# Recognition of a GNAT acetyltransferase by a helical minibinder

An exposed strand, a glycine-rich loop bearing an arginine, and a helix with proline and aromatic side chains pose a mixed chemical problem: a partner must satisfy polar groups and cover nonpolar surface at once. Such a site, on a GNAT-family acetyltransferase from Eubacteriales, was the target of a 63-residue minibinder. All structures and binding effects described here were predicted by computation, and none should be taken as an experimental observation.

Target sequence: MEFTKEANRIFAKNADGKLIAEVTFPDRSATTVDIDHTFVDDSLRGQGVAGQLMLAAVDAIRAQGKKAIATCPYAVGWFQKNPEFSDLLDSEISRNK

Starting binder sequence: PNYDFEENRKLFRERLRERDPERAEYYFEKYTNDFDNFVELWIDDPYLTIEDIIELFVNIILQ

This is the structural model for those sequences.
Amino acid sequence: MEFTKEANRIFAKNADGKLIAEVTFPDRSATTVDIDHTFVDDSLRGQGVAGQLMLAAVDAIRAQGKKAIATCPYAVGWFQKNPEFSDLLDSEISRNK
Amino acid sequence: PNYDFEENRKLFRERLRERDPERAEYYFEKYTNDFDNFVELWIDDPYLTIEDIIELFVNIILQ
């Protein structure tokens, strides 16, 4: 599905303007972001949208030259089950938090 | 894993109640969106067991 991409937010709205998917990753420092929120509307369940949001977020964060921590519970689990993306994680920042 | 989201969601809730009966309803109410995202994480990965995902969910939420 298509996402609208902003510097620290990727989201989708349906034809009625309702927010139906969102991932946010506000700046935590000049070089790191915190993936702190993932949302998928009930209408999209069973379509793998949460994983699509994470892939889009990873791509956007890499394009900015940044690293990430994850405080969103889903994002924490997603990185653990998708270790090929773990190079994006800043483990020192996560531990100091 | 069953590919029907609603059946898998029900199974995940039942196993979470079994794992942590005192706090299961707290998780369902407070972390509904994350809970459903974790059900989809399980469905999308054929190598995960429901026990693996439940343990991950509980450990992340509790910390």
């Amino acid at each position: 599905m298509e996402f609208t991409k902003e510097a620290n937010r990727i989201f989708a709205k349906n034809a009625d303007g309702k927010l139906i998917a969102e991932v946010t990753f506000p700046d935590r420092s000049a070089t790191t972001v915190d993936i702190d929120h993932t949302f998928v509307d009930d209408s999209l369940r069973g379509q793998g949208v949460a994983g699509q949001l994470m892939l889009a977020a990873v791509d956007a964060i890499r394009a900015q030259g940044k690293k990430a921590i994850a405080t969103c519970p889903y994002a924490v689990g997603w990185f653990q089950k998708n270790p090929e993306f773990s190079d994006l994680l800043d483990s020192e920042i996560s531990r100091n938090k | 894993p069953n590919y029907d989201f609603e059946e898998n969601r029900k199974l995940f809730r039942e196993r979470l109640r079994e794992r942590d009966p005192e706090r299961a309803e707290y998780y369902f109410e407070k972390y509904t969106n994350d809970f459903d995202n974790f059900v989809e994480l399980w469905i999308d990965d054929p190598y995960l067991t429901i026990e693996d995902i439940i343990e991950l969910f509980v450990n992340i939420i509790l910390q």

The binder's second helix lay across the site, flanked by contacts from its first and third. Each variant was built from, and compared with, the best design up to that point, called the template.

## 1. E29D

Binder E29, in the second helix, had no persistent contact with the target. The E29D variant was predicted to engage the target about as strongly as the template did. The shorter aspartate made no lasting contact either, so the interface probably had little stake in the change. The starting design remained the template.

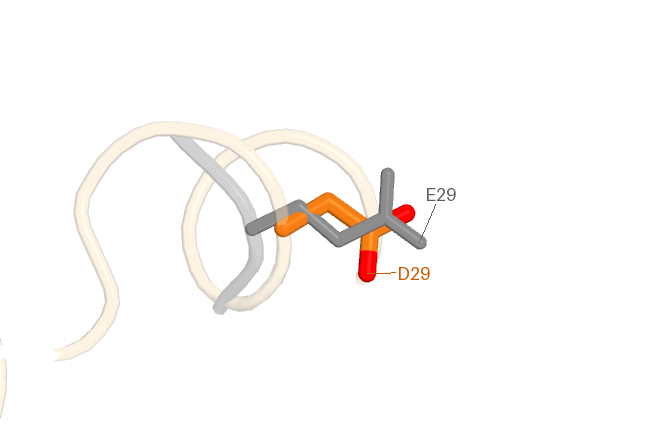
E29D, with the old binder laid onto the new pose and no target residue near enough to draw; close-ups show old side chains in gray, new ones in orange and target residues in blue. Dashes in these pictures mark polar contacts in a single prediction; the text counts only contacts that most of the models share.

## 2. D36K

Binder D36, also in the second helix, rested against target R45, near the like-charged target D42. Reversing its charge with D36K weakened predicted binding, and the substitution was dropped. No reliable pose emerged. Lysine might have paired with D42, but repulsion from R45 plausibly mattered more.

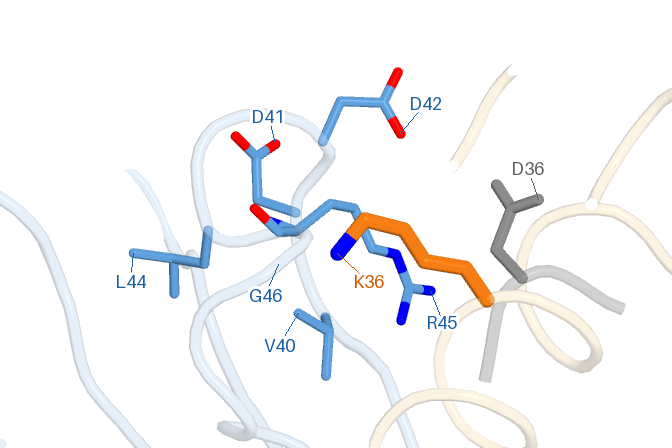
D36K, laid onto the earlier pose, beside target D42, R45 and G46.

## 3. F5W, E40Y and I60T

Binder F5, in the first helix, and E40, in the second, both lay against target R45. E40 also formed a salt bridge with it and a hydrogen bond to the target's G46 backbone. Binder I60, in the third helix, covered target P73 and V76.

In the triple variant, predicted recognition was poorer, and the template stayed. The complex could not be modelled with confidence. Losing either the carboxylate or the nonpolar cover could have hurt, but the three effects were inseparable.

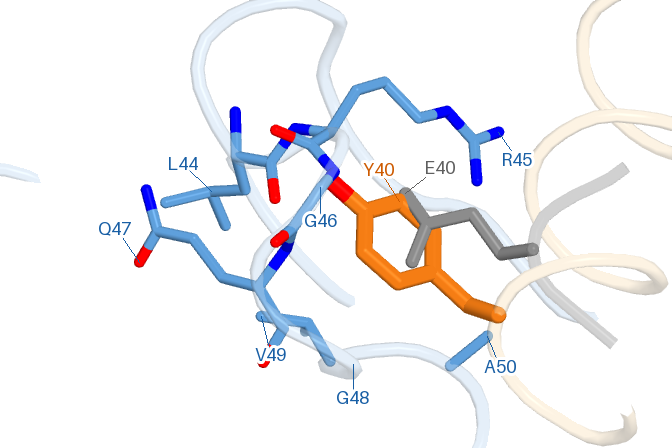
E40Y, laid onto the earlier pose, near target R45, G46, Q47 and G48.

## 4. E40P

Binder E40, the partner of target R45 and G46, was next replaced alone, by proline. Predicted affinity diminished relative to the template, which was kept. No dependable pose was found. Proline lacks both the carboxylate and a backbone NH, so it probably removed the polar contacts and disturbed the helix as well.

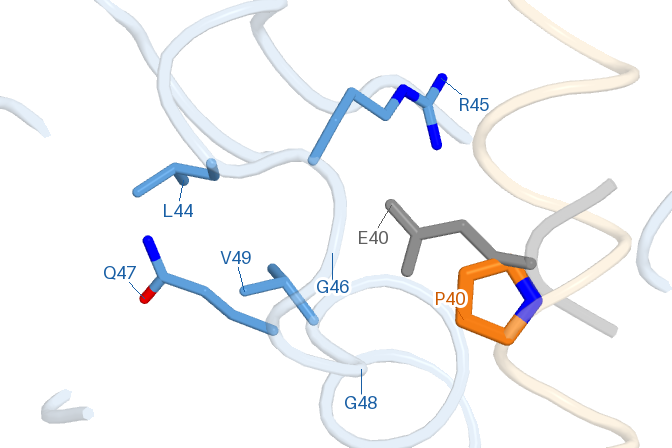
E40P, laid onto the earlier pose, near target R45, G46, Q47 and G48.

## 5. D34E, D44E and N59D

Binder D34, in the second helix, touched target P73. Binder D44, in a loop, grazed target G48, while N59, in the third helix, had no regular partner. Introducing the three substitutions greatly increased predicted affinity, and this variant became the template.

E34 now packed against target C72 and Y74, whereas E44 and D59 held no stable contacts. Binder R9 approached the like-charged target R45, and binder N37 met target V40. Binder F38 left target P73, and E40 lost its salt bridge. Glutamate's longer reach at position 34 offered a plausible explanation, although no variant isolated it.

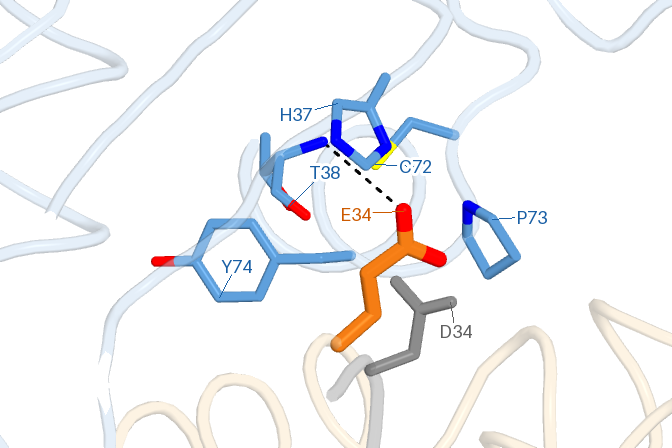
D34E among target H37, T38, C72, P73 and Y74.

## 6. E34M, D36Y and L41F

In the new template, binder E34 lay on target C72 and Y74, binder D36 formed a salt bridge with target R45, and binder L41, further along the helix, nestled against target Y74, W78 and K81. Predicted binding strength for the variant was far lower, and it was discarded.

M34 added target P73 to its contacts, F41 kept leucine's partners, and Y36 touched R45 without a charge to pair with it. Binder R9 lost a salt bridge to target D42, and binder N37 its hydrogen bond to R45. New contacts elsewhere, including a salt bridge from binder D45 to target K81, apparently could not offset the eroded polar network, though no single substitution could be blamed.

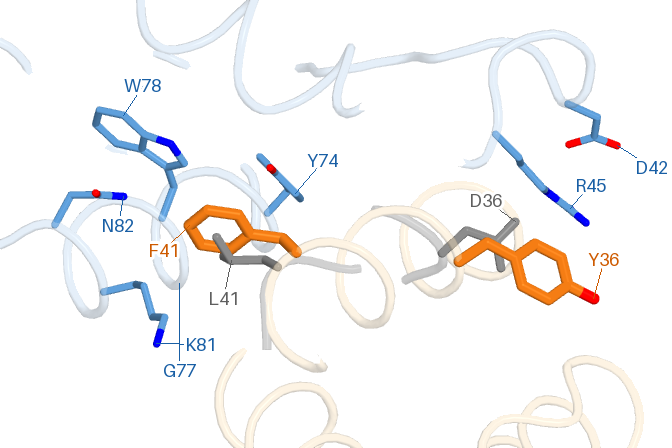
L41F and D36Y with target D42, R45, Y74, W78 and K81.

## 7. D36E

This substitution lengthened binder D36, the salt-bridge partner of target R45, while preserving its charge. The variant was predicted to engage the target less strongly than the template did and was set aside. E36 still touched R45, but the salt bridge disappeared. Despite gains elsewhere, such as a hydrogen bond from binder N37 to target T38, the extra methylene seemed to misplace the carboxylate.

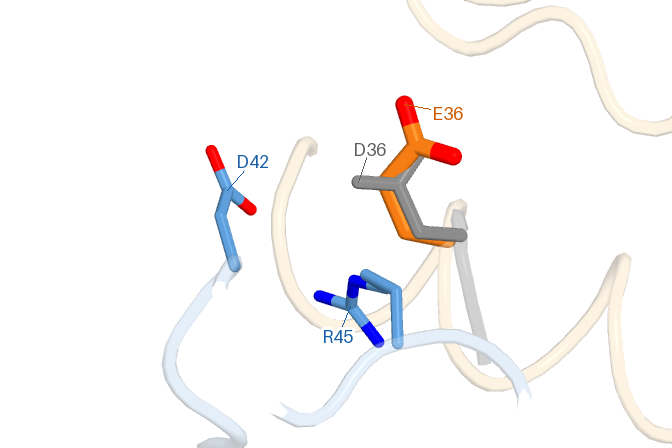
D36E beside target D42 and R45.

## 8. F57W

Binder F57, in the third helix, leaned on target P73. F57W weakened predicted binding and was not retained. Tryptophan reached both P73 and Y74 of the target, and binder E40 gained hydrogen bonds to the target's Q47 and G48 backbone. However, binder E34 left target C72, while binder D36 and N37 lost contacts with target R45. The larger ring may have nudged the second helix out of position.

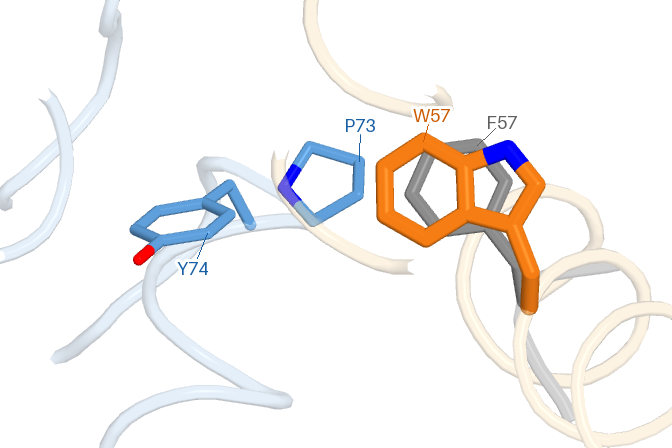
F57W against target P73 and Y74.

## 9. R9H, N33Q and E40D

Binder R9, in the first helix, formed a salt bridge with target D42. Binder N33 packed on target F39 and hydrogen-bonded to the V40 backbone in that strand, while binder E40 bonded to the target's G46 backbone. In this variant, predicted recognition was much poorer, so the template stood.

Q33 and D40 preserved those contacts, but H9 merely brushed target R45. The D42 salt bridge was gone, as was the hydrogen bond from binder N37 to R45. These losses were plausible causes, although the substitutions were not tested separately.

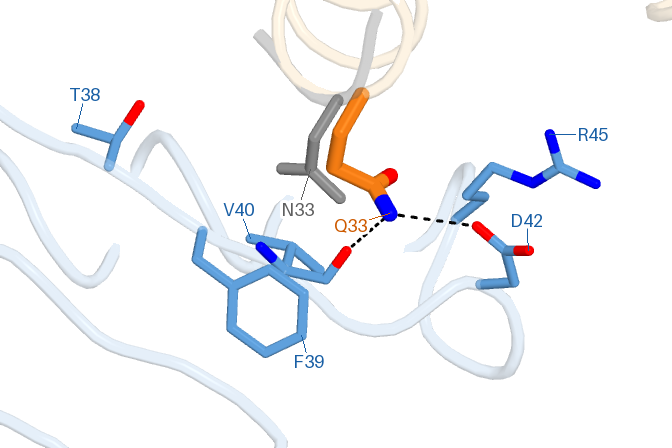
N33Q near target T38, F39, V40 and R45.

## 10. Y31T

Binder Y31, in the second helix, lay against target P73. With Y31T, predicted affinity fell below that of the template, which was retained. Threonine made no sustained contact, and binder E34 lost target Y74, although binder L41 gained contacts with target G77 and K81. Aromatic rings pack well on proline, and threonine was probably too short to substitute.

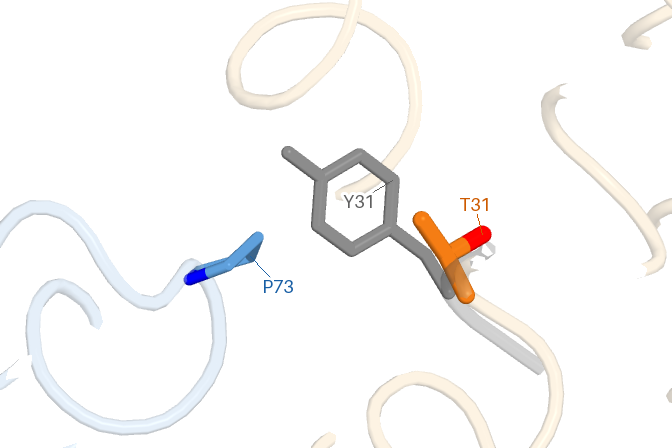
Y31T beside target P73.

## 11. E40Q

In this template, binder E40 hydrogen-bonded to the target's G46 backbone. Introducing glutamine sharply decreased predicted affinity, and the variant was rejected. It yielded no trustworthy pose. Because glutamine nearly matches glutamate in shape, the result pointed to charge: a carboxylate is a stronger acceptor for backbone NH groups and could also attract nearby target R45.

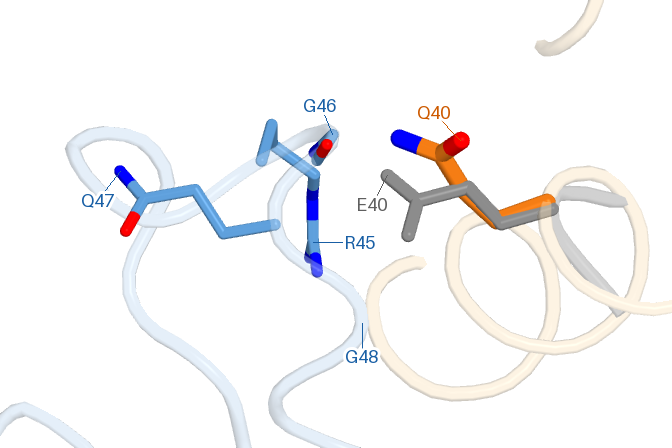
E40Q, laid onto the earlier pose, near target R45, G46, Q47 and G48.

## 12. K30R

Binder K30, in the second helix, had no consistent target partner. Predicted binding strength for K30R was higher, and the variant became the template. Arginine only skimmed target D36 and H37, but binder N37 gained a hydrogen bond to target T38, and binder E40 recovered its packing and salt bridge with target R45. The benefit may therefore have come indirectly, through better seating of the helix.

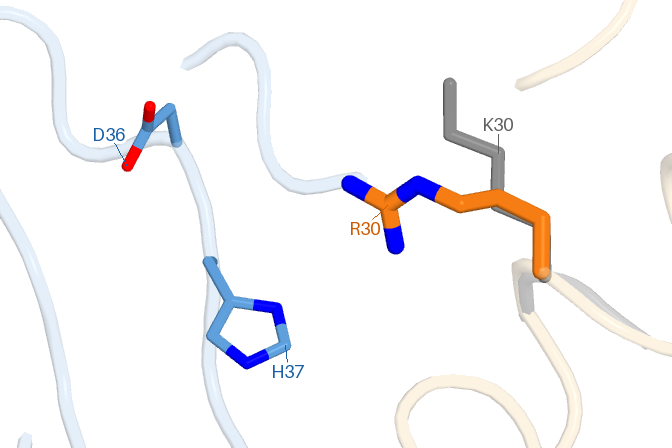
K30R near target D36 and H37.

## 13. F38H

Binder F38, midway along the interface helix, packed against target Y74 and G77. The F38H variant was predicted to engage the target more strongly than the template did and took its place. Histidine made only glancing contact with Y74, and binder L41 lost its contact with target G77. The contacts did not explain the gain.

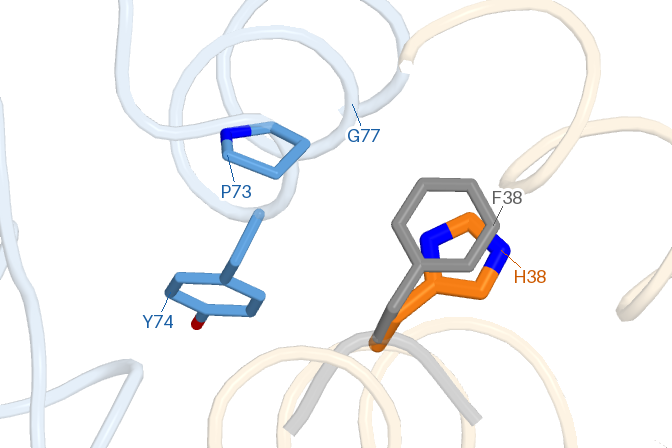
F38H near target P73, Y74 and G77.

## 14. E34F, D36E and F57Q

Binder E34 now hydrogen-bonded to the target's T38 backbone besides packing on C72 and Y74. Binder D36 lay against target R45, and binder F57 against target P73. Together the substitutions severely weakened predicted binding and were abandoned. No convincing pose resulted. D36E had already been unfavorable alone; losing a hydrogen-bond acceptor at position 34 and a ring at 57 may have compounded the damage.

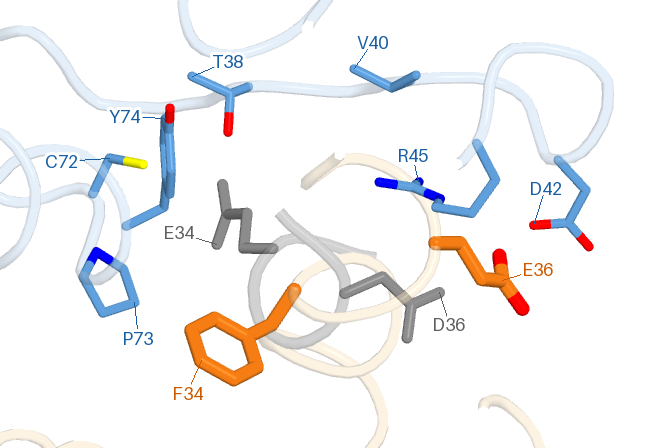
E34F and D36E, laid onto the earlier pose, with target T38, D42, R45, C72 and Y74.

## 15. I60W

Binder I60 covered target P73 and V76 from the third helix. In the I60W variant, predicted recognition was much poorer, and the template was unchanged. Tryptophan kept both partners and added target T71, while binder L41 and W42 reached target G77. Yet binder E34 lost target Y74, and binder I61 lost P73. The bulky ring probably gained surface at its neighbors' expense.

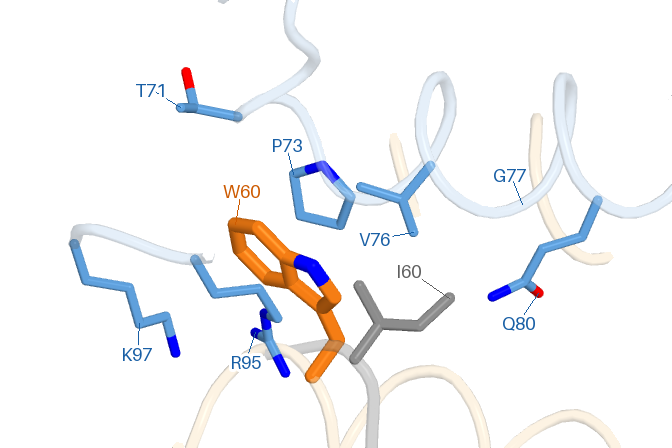
I60W near target T71, P73, V76 and G77.

## 16. W42F

Binder W42, late in the second helix, rested on target K81. With W42F, predicted affinity dropped steeply, and tryptophan was kept. Phenylalanine touched target Y74 instead of K81. The broader indole may have been needed to cover the lysine's aliphatic chain or to support the binder's own fold.

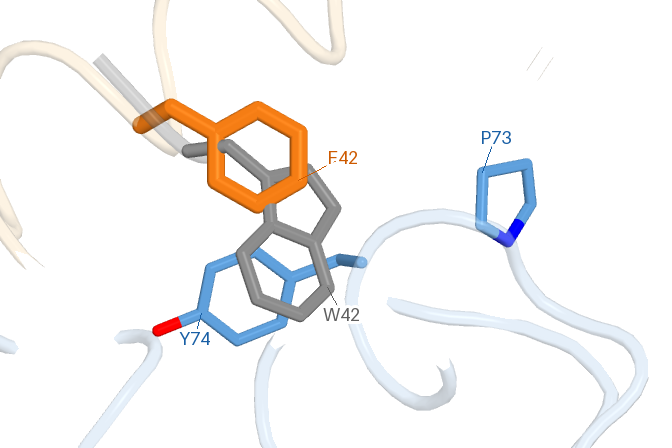
W42F, with the old binder laid onto the new pose, near target P73 and Y74.

## 17. E34W

Binder E34, which linked the target's T38 backbone with C72 and Y74, was here replaced alone. Introducing tryptophan greatly decreased predicted affinity, and the template held. The variant could not be placed reliably. Together with the methionine and phenylalanine variants, this suggested that the position needed a slender side chain with a polar tip.

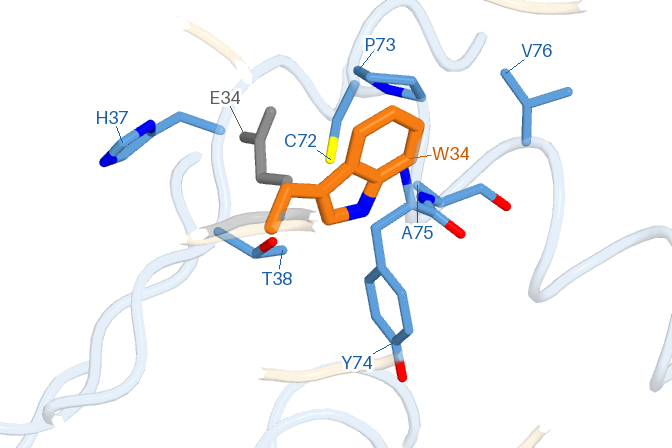
E34W, laid onto the earlier pose, among target H37, T38, C72, P73 and Y74.

## 18. L41I

Binder L41 packed against target Y74, W78 and K81. Predicted binding strength for L41I was roughly level with the template, which was therefore kept. Isoleucine met the same residues, and a few contacts appeared elsewhere without evident benefit. This patch seemed to accept either branching pattern in an aliphatic side chain of this size.

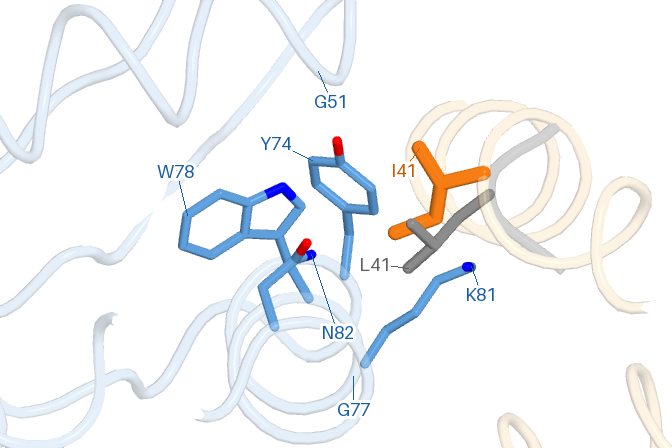
L41I against target Y74, W78 and K81.

## What the site asked of a binder

The best design was variant 13, carrying K30R, D34E, F38H, D44E and N59D. It had a confidently modelled interface and was predicted to bind far better than the starting design.

Final binder sequence: PNYDFEENRKLFRERLRERDPERAEYYFERYTNEFDNHVELWIEDPYLTIEDIIELFVDIILQ

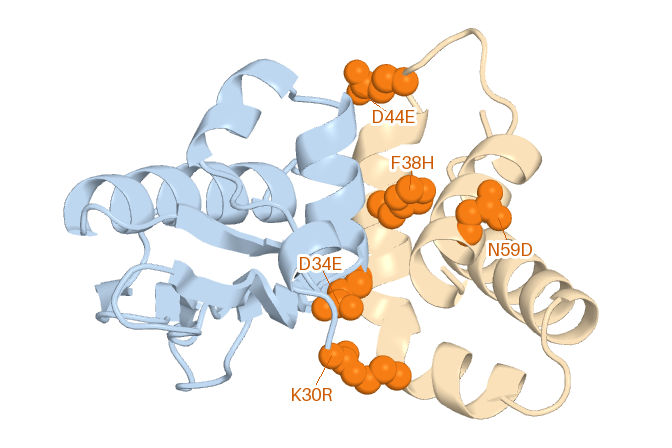
The final complex, with the target in pale blue, the binder in pale orange and side chains that differ from the start as orange spheres.

The predictions favored precisely placed carboxylates on the binder's second helix: glutamate at 34 for target T38, C72 and Y74, aspartate at 36 beside target R45, and glutamate at 40 for R45 and the G46 backbone. Binder N33 and N37 hydrogen-bonded to the target's strand, and binder R9 paired with target D42, although none was varied alone. Arginine at 30 and histidine at 38 were preferred despite little direct contact.

On the target's helix, the predictions favored fitted nonpolar cover: binder Y31, F57, I60 and I61 around target P73, leucine or isoleucine at 41 against target Y74, W78 and K81, and tryptophan at 42 on K81. They disfavored removing or reversing the key negative charges, lengthening binder D36, shrinking Y31 or W42, and placing tryptophan at 34, 57 or 60.